# Side-chain chemistry at a nanobody interface with a DUF6382 domain

The surface covered by the nanobody was a largely helical, acidic face of a DUF6382 domain-containing protein from Lachnospiraceae, bordered by loops. All structures and effects described here came from computation, and none from experiment.

Target sequence: MQIDYKRDLNHTYVILQEEKEPDTASYQIRMLLTNAIPGLLDCKIGKMDDKTLFYYEVTSKQSLQSVFEQRSIGAEALRKLFEQLLDLLEELGQYLLAPDGLVLQPELVFADANLENFSFCYLPGKQGHTGCFQKQIRELMEYLLPKLDHQEQDAVVLGYGLYREISAEIFSVEMIQALLYQTGKEKKETTEQEGKERPRACLKNI

Starting nanobody: DVQLQASGGGSVQAGGSLRLSCVASQNISRFRRVGWYRQVPGSQRERVALIWGDRTHYAGSVEGRFTISRDNAKNSIYLQMNNLKPEDSAVYYCRAKRALAYWGQGTQVTVSS

Backbone model:
């Protein structure tokens, strides 16, 4: 897969080209071009030298690779990223699109400047392969683990908890949702355990 | 646990308007995904309108006629429905989601021809 960027005065695009020429009459491409699918970047198709190019509008957004090159990720951003990714799985189901078409490489997942909204590329390809989605989400989490803000216990707890669930033999959306819900509830309460602590008492009594 | 209370339904003639409201028991500013769904008996619930972060999305059958909005200060989600048609008759449910989804109890909309 080839990745390029194009900028003009008012717009920035990421351009994706698959090694094999896609079927541009496919159901998946028609859905992408005729619908504004929540959570996905706006997509259009162009041709250059008889090659099909997928243009994704990324104006005013940065890739996760760019954002986290020089900074760490905290619990709130990590939670929002994974909540939005799971919400996107629900949306893909509404359009009968397989999750394996998602592109979860850090250089191709995009965020706004305040890390509130995350946007994803969908690239139709070969038929869905469950291992492809689970492998991609695991690799994304492996990219994020060394970027965790280790001064923030909630980020460490959430990050390693997500990695454990994503790496399980059987991927469970429900288990990930439960983890995201639990970590979102501590805002007002004293943090029970932390942390640095060591670990001993930090295991939740869930 | 978040409770949602939907209201504003009623009977109206075709071409008329209604405004649905949904009031949350807790601060809804945390919910970046809020929406309205509708259901007629014997059918699956269908999504009508959605706020996802700072963007809105509509079912094709209602685009241009319905407007979803939210007021975080009032913990409320709204659906303005204009130029109503008999096919818009249904029970309307609000939904708010963060990690988990929460549903309102529904409010009946009946549009007579």
């Amino acid at each position: 897969m080839q990745i390029d960027y194009k900028r003009d005065l008012n717009h920035t695009y990421v351009i994706l080209q698959e090694e094999k020429e896609p079927d541009t009459a496919s159901y998946q491409i028609r859905m992408l071009l005729t619908n504004a699918i929540p959570g996905l970047l706006d997509c259009k198709i162009g041709k250059m030298d008889d090659k099909t190019l997928f243009y994704y509008e990324v104006t005013s957004k940065q890739s996760l690779q760019s954002v986290f090159e020089q900074r760490s990720i905290g619990a709130e951003a990590l939670r929002k990223l994974f909540e939005q990714l799971l919400d996107l799985l629900e949306e893909l189901g509404q359009y009968l699109l397989a999750p394996d078409g998602l592109v979860l490489q850090p250089e191709l997942v995009f965020a706004d400047a305040n890390l509130e909204n995350f946007s994803f590329c969908y690239l139709p390809g070969k038929q869905g392969h469950t291992g492809c989605f689970q492998k991609q989400i695991r690799e994304l989490m492996e990219y994020l683990l060394p970027k965790l803000d280790h001064q923030e216990q909630d980020a460490v707890v959430l990050g390693y908890g997500l990695y454990r669930e994503i790496s399980a033999e059987i991927f469970s959306v429900e288990m990930i949702q439960a983890l995201l819900y639990q970590t979102g509830k501590e805002k007002k309460e004293t943090t029970e355990q932390e942390g640095k602590e060591r670990p001993r008492a930090c295991l939740k009594n869930i | 646990d978040v409770q949602l209370q939907a209201s504003g339904g009623g009977s109206v003639q075709a071409g008329g308007s209604l405004r649905l409201s949904c009031v949350a028991s807790q601060n809804i500013s945390r919910f970046r995904r809020v929406g309205w769904y509708r259901q007629v008996p014997g059918s699956q619930r269908e999504r009508v309108a959605l706020i996802w972060g700072d963007r809105t999305h509509y079912a094709g059958s209602v685009e241009g006629r319905f407007t979803i909005s939210r007021d975080n200060a009032k913990n409320s989600i709204y659906l303005q429905m204009n130029n109503l048609k008999p096919e818009d008759s249904a029970v309307y449910y609000c939904r708010a989601k963060r990690a988990l989804a929460y549903w309102g109890q529904g409010t009946q909309v009946t549009v007579s021809s």

Residues are numbered sequentially along each chain, without an antibody numbering scheme. Every swap was made in the binder, and each mutant was built from and compared with the running best.

## 1. R32N

R32N, in CDR1, left predicted binding about the same and was not kept. Arginine had rested against target Q84 and hydrogen-bonded to target N117. Asparagine retained only the Q84 contact as the binder shifted, so that hydrogen bond appeared dispensable.

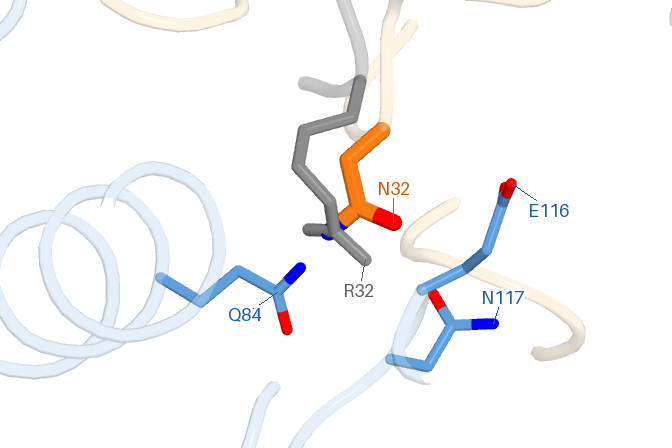
R32N beside target Q84, E116 and N117, with the old side chain gray, the new one orange and target residues blue. Only one of the repeated predictions is pictured each time, with dashes for its possible hydrogen bonds; some don't hold up in repeat predictions, and the text doesn't count them.

## 2. D54L

The calculation was indifferent to D54L in CDR2, and the running best stood. Aspartate and leucine both merely grazed target N117, probably too lightly for their chemistry to matter. Elsewhere, binder R98 lost its salt bridge to target E76.

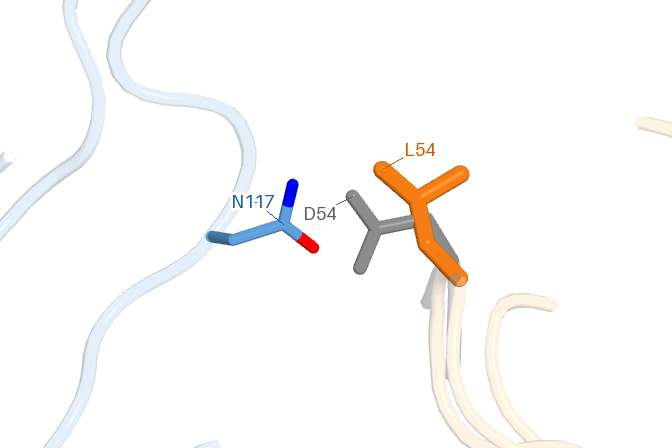
D54L with target N117.

## 3. K97R

The CDR3 mutant K97R was predicted to bind more weakly and was discarded. Lysine had formed a salt bridge with target D87, and arginine reached target E90 as well. However, the binder moved, separating its L50 from target P38 and its W52 from target L88. The bulkier cation may have fitted only at the expense of CDR2 packing.

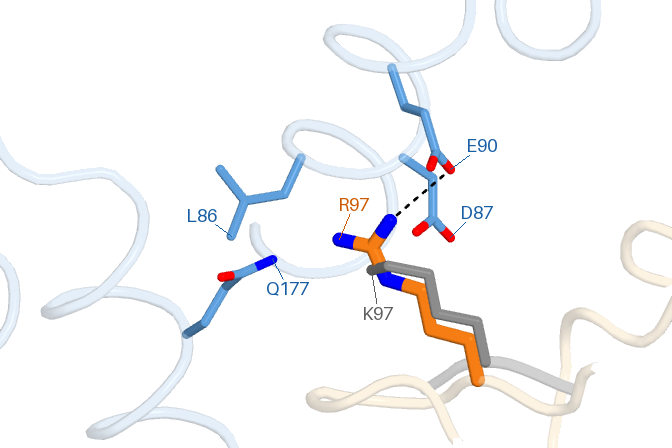
K97R among target L86, D87, E90 and Q177.

## 4. R33K

R33K in CDR1 gave neither a predicted gain nor a loss and was not adopted. In a shifted pose, lysine preserved the salt bridges to target E90 and E91 and still lay against target D87, though without arginine's salt bridge to it. Either cation seemed to suit this acidic cluster.

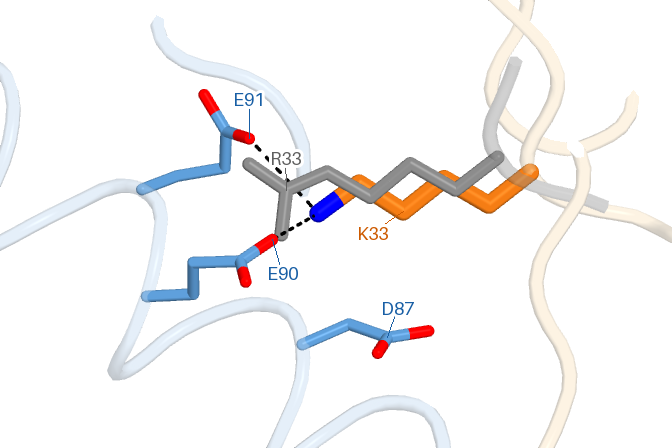
R33K facing target D87, E90 and E91.

## 5. W52Y

W52Y in CDR2 was favored by the calculation and became the running best. Tryptophan had spread across target P38, G39, D87, L88 and E91, whereas tyrosine touched P38 and D87 and hydrogen-bonded to the latter. The binder resettled, losing salt bridges from its R33, R55 and R98 to target D87, D42 and E76, respectively. A smaller, polar ring may have fitted better beside the acid, although the contacts alone did not explain the gain.

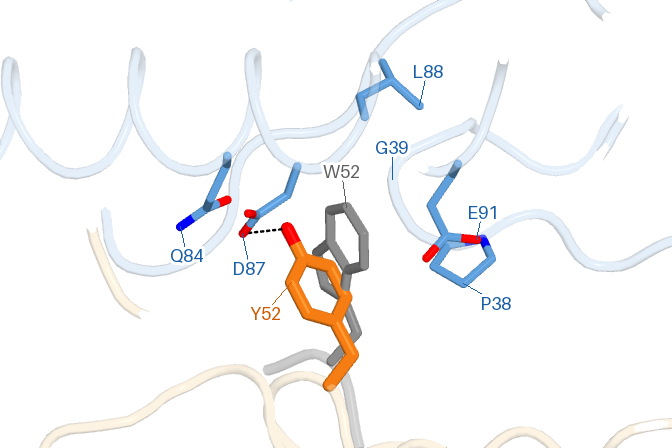
W52Y with target P38, G39, Q84, D87, L88 and E91.

## 6. K97G

K97G produced a large predicted loss and was rejected. Glycine removed the CDR3 salt bridge to target D87, and binder A99 lost touch with target L180. New packing of binder H57 against target A36 and binder R98 against target E83 evidently did not compensate.

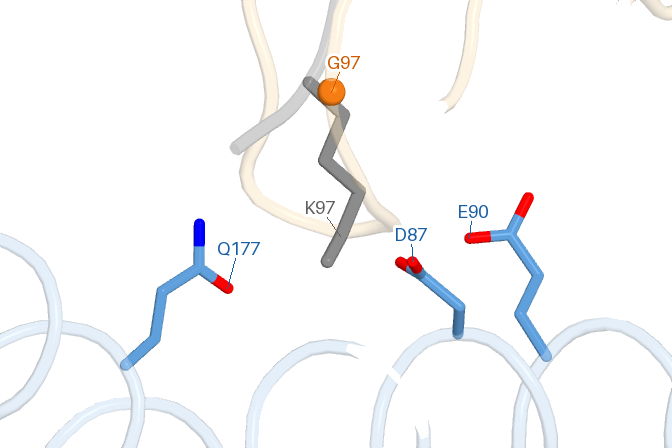
K97G with target D87, E90 and Q177.

## 7. K97V

With K97V, the predicted effect was strongly negative, so lysine stayed. Valine only brushed target D87 and could not pair with its charge, although binder R33 regained that salt bridge. Together, the glycine, valine and arginine mutants suggested that position 97 needed both a positive charge and lysine's slender shape.

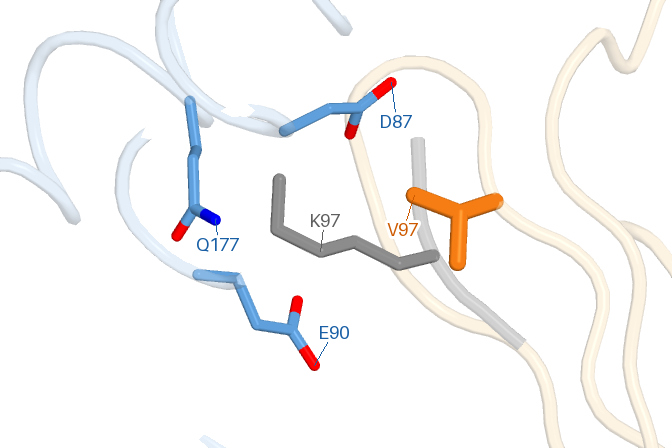
K97V with target D87, E90 and Q177.

## 8. L50E

L50E, in CDR2, was a much poorer predicted binder and was dropped. Leucine had lightly touched target P38 and E91. Glutamate placed a negative charge near E91, and the binder was displaced, plausibly by repulsion between the acids.

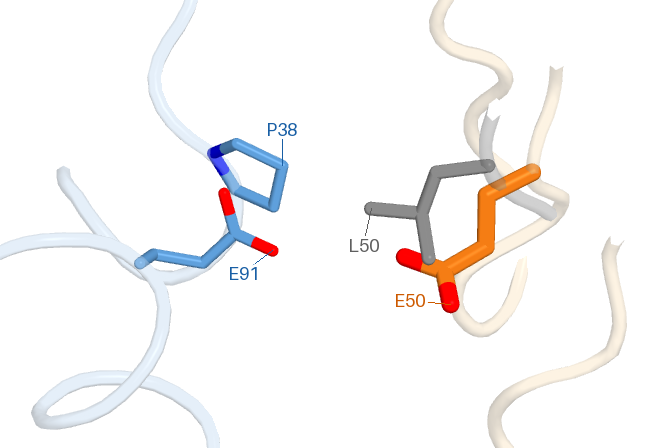
L50E beside target P38 and E91.

## 9. R98D

Predicted binding hardly changed with R98D in CDR3, which was not retained. Arginine had sat near the like-charged target R79, while aspartate skimmed target E83 and D87. Binder D1 also gained a hydrogen bond to target Y181. One awkward electrostatic setting may simply have replaced another.

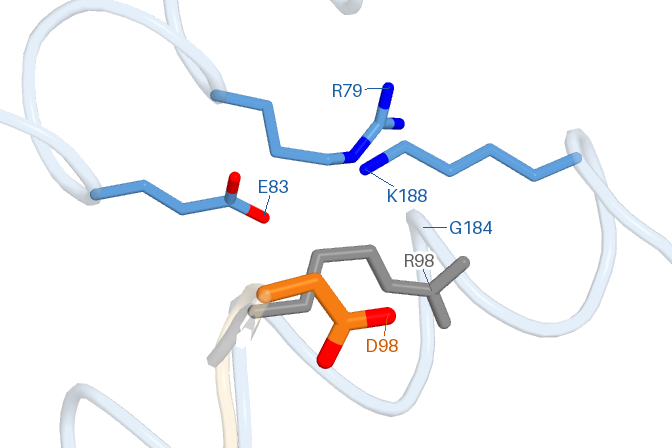
R98D with target R79, E83, G184 and K188.

## 10. R30D and Y52H

Combining R30D in CDR1 with Y52H in CDR2 had a neutral predicted effect, leaving the running best unchanged. Aspartate gave up arginine's contact with target K188. Histidine stayed against target P38 but lost tyrosine's packing and hydrogen bond with target D87. That bond therefore looked inessential, though the swaps could have offset each other.

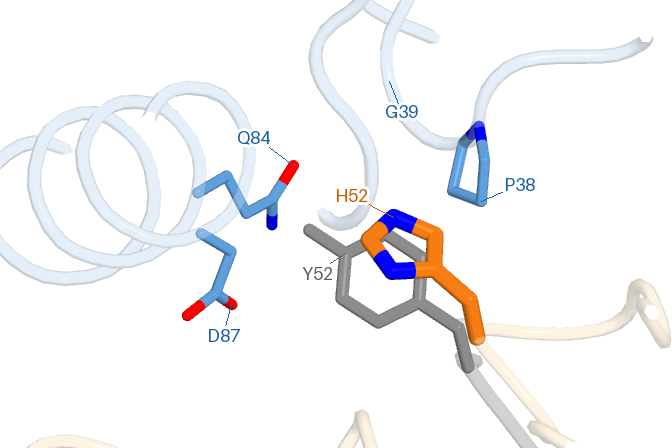
Y52H with target P38, G39, Q84 and D87.

## 11. R30L and R33K

The CDR1 pair R30L and R33K yielded a predicted gain, and both were carried forward. Leucine left target K188, while lysine maintained the salt bridges to target E90 and E91. In the altered pose, binder R55 recovered its salt bridge to target D42, and binder H57 and R98 met target A36 and E186, respectively.

Removing a cation near K188 might have helped, but R30D had also done so without a net gain in its mutant. R33K had been neutral alone in an earlier background and R30L was never tested alone, so neither could take the credit.

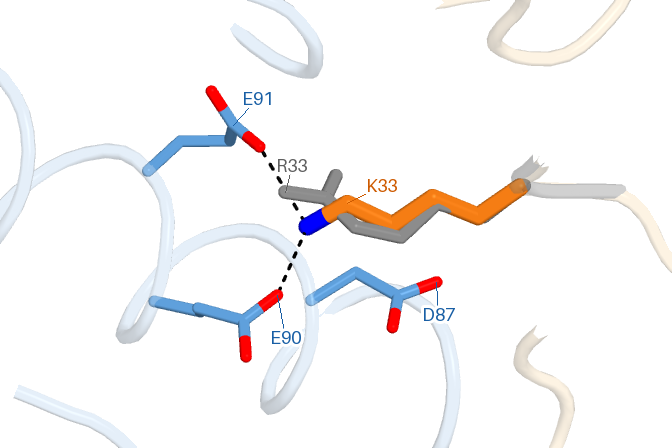
R33K with target D87, E90 and E91, the old binder superimposed on the new pose.

## 12. G53F

G53F in CDR2 was predicted to bind more tightly and became the running best. Glycine had made no lasting contact, whereas phenylalanine lay against target Q84, E116 and N117, probably covering previously unused surface. Binder R32 exchanged its hydrogen bond to N117 for salt bridges to target E83 and D87, and framework R47 reached target Q94. The gain came despite the loss of binder Y52's hydrogen bond to D87 and binder R98's salt bridge to E83.

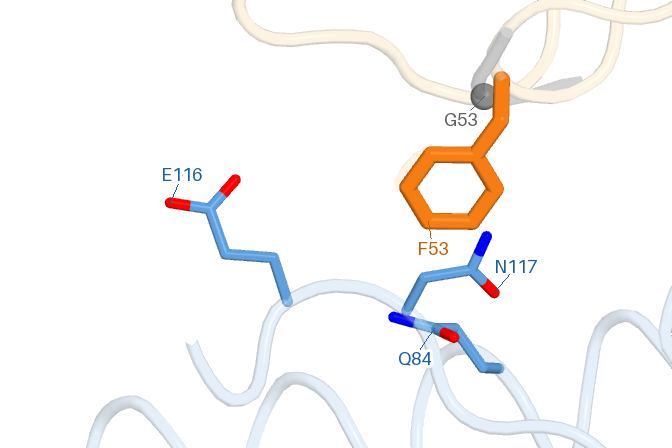
G53F with target Q84, E116 and N117.

## 13. R32S and L50V

R32S in CDR1 together with L50V in CDR2 was heavily disfavored by the calculation, and neither was kept. Serine offered a hydrogen bond to target D87 in place of arginine's salt bridges to E83 and D87, and the shorter valine no longer reached target P38. The binder moved, and its R98 and A99 lost contact with target E186. Either swap could have been responsible, since R32 had acquired new partners after R32N proved neutral.

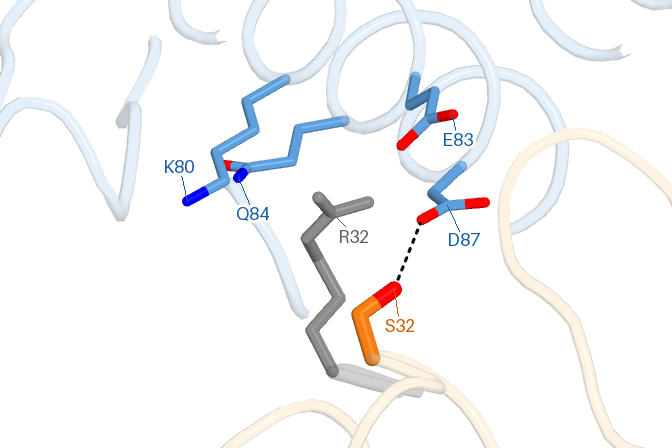
R32S with target K80, E83, Q84 and D87.

## 14. R55K

R55K in CDR2 was predicted to bind about as well as the running best, which was retained. Lysine lost arginine's salt bridge to target D42 and found no stable partner, suggesting that this pairing contributed little.

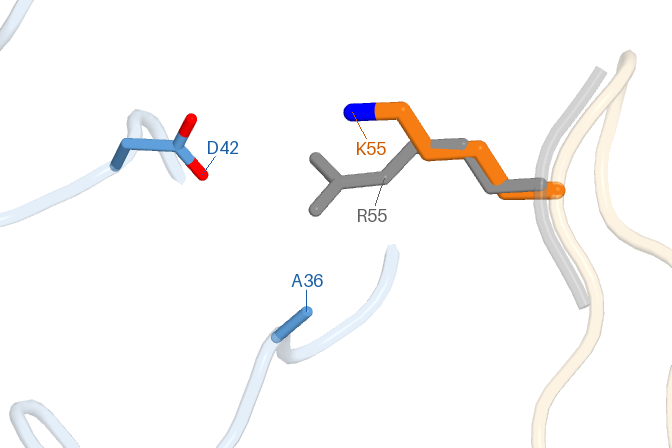
R55K with target A36 and D42.

## 15. K33Q and Y102S

A large predicted loss followed K33Q in CDR1 combined with Y102S in CDR3, and both were rejected. Neutral glutamine forfeited the salt bridges to target E90 and E91. Serine abandoned tyrosine's packing and hydrogen bond with target E186, which binder R98 also left. Both regions probably mattered, but their contributions could not be separated.

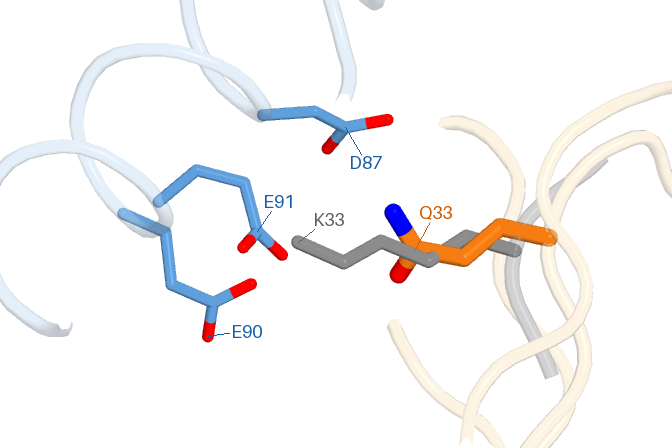
K33Q facing target D87, E90 and E91.

## What the predictions favored

The best design overall was mutant 12, carrying R30L, R33K, W52Y and G53F. It was a far better predicted binder than the start, with a confidently modelled interface.

Final nanobody: DVQLQASGGGSVQAGGSLRLSCVASQNISLFRKVGWYRQVPGSQRERVALIYFDRTHYAGSVEGRFTISRDNAKNSIYLQMNNLKPEDSAVYYCRAKRALAYWGQGTQVTVSS

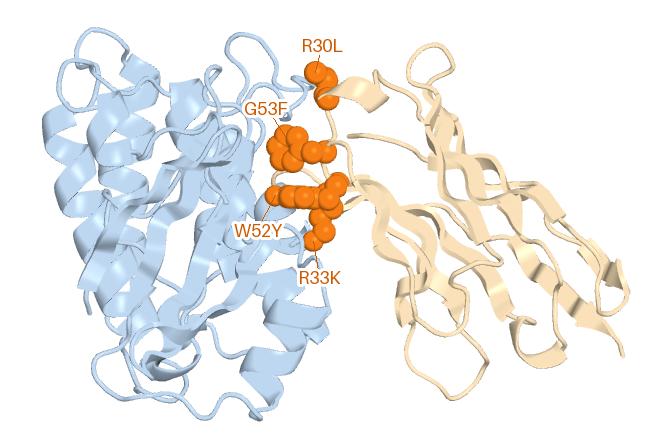
The final complex, with the target pale blue, the binder pale orange and side chains that differ from the start as orange spheres.

The predictions favored positive charge facing the target's acidic stretch of E83, D87, E90 and E91. The clearest requirement was lysine at binder position 97, paired with target D87. Lysine or arginine served at position 33, alongside binder R32 and the untested R47 and R95.

Around these charges, the calculation favored tyrosine over tryptophan at binder position 52, leucine at 50 beside target P38, and phenylalanine at 53 against target Q84, E116 and N117. In CDR3, the untested A99 and L100 covered target Y181, and Y102 engaged target E186. Binder positions 54, 55 and 98 tolerated the swaps tried.

The changes to avoid, according to the predictions, were glycine, valine or arginine at binder position 97, an acid at 50 near target E91, and the paired swaps that put smaller, uncharged side chains at 32 and 50 or at 33 and 102.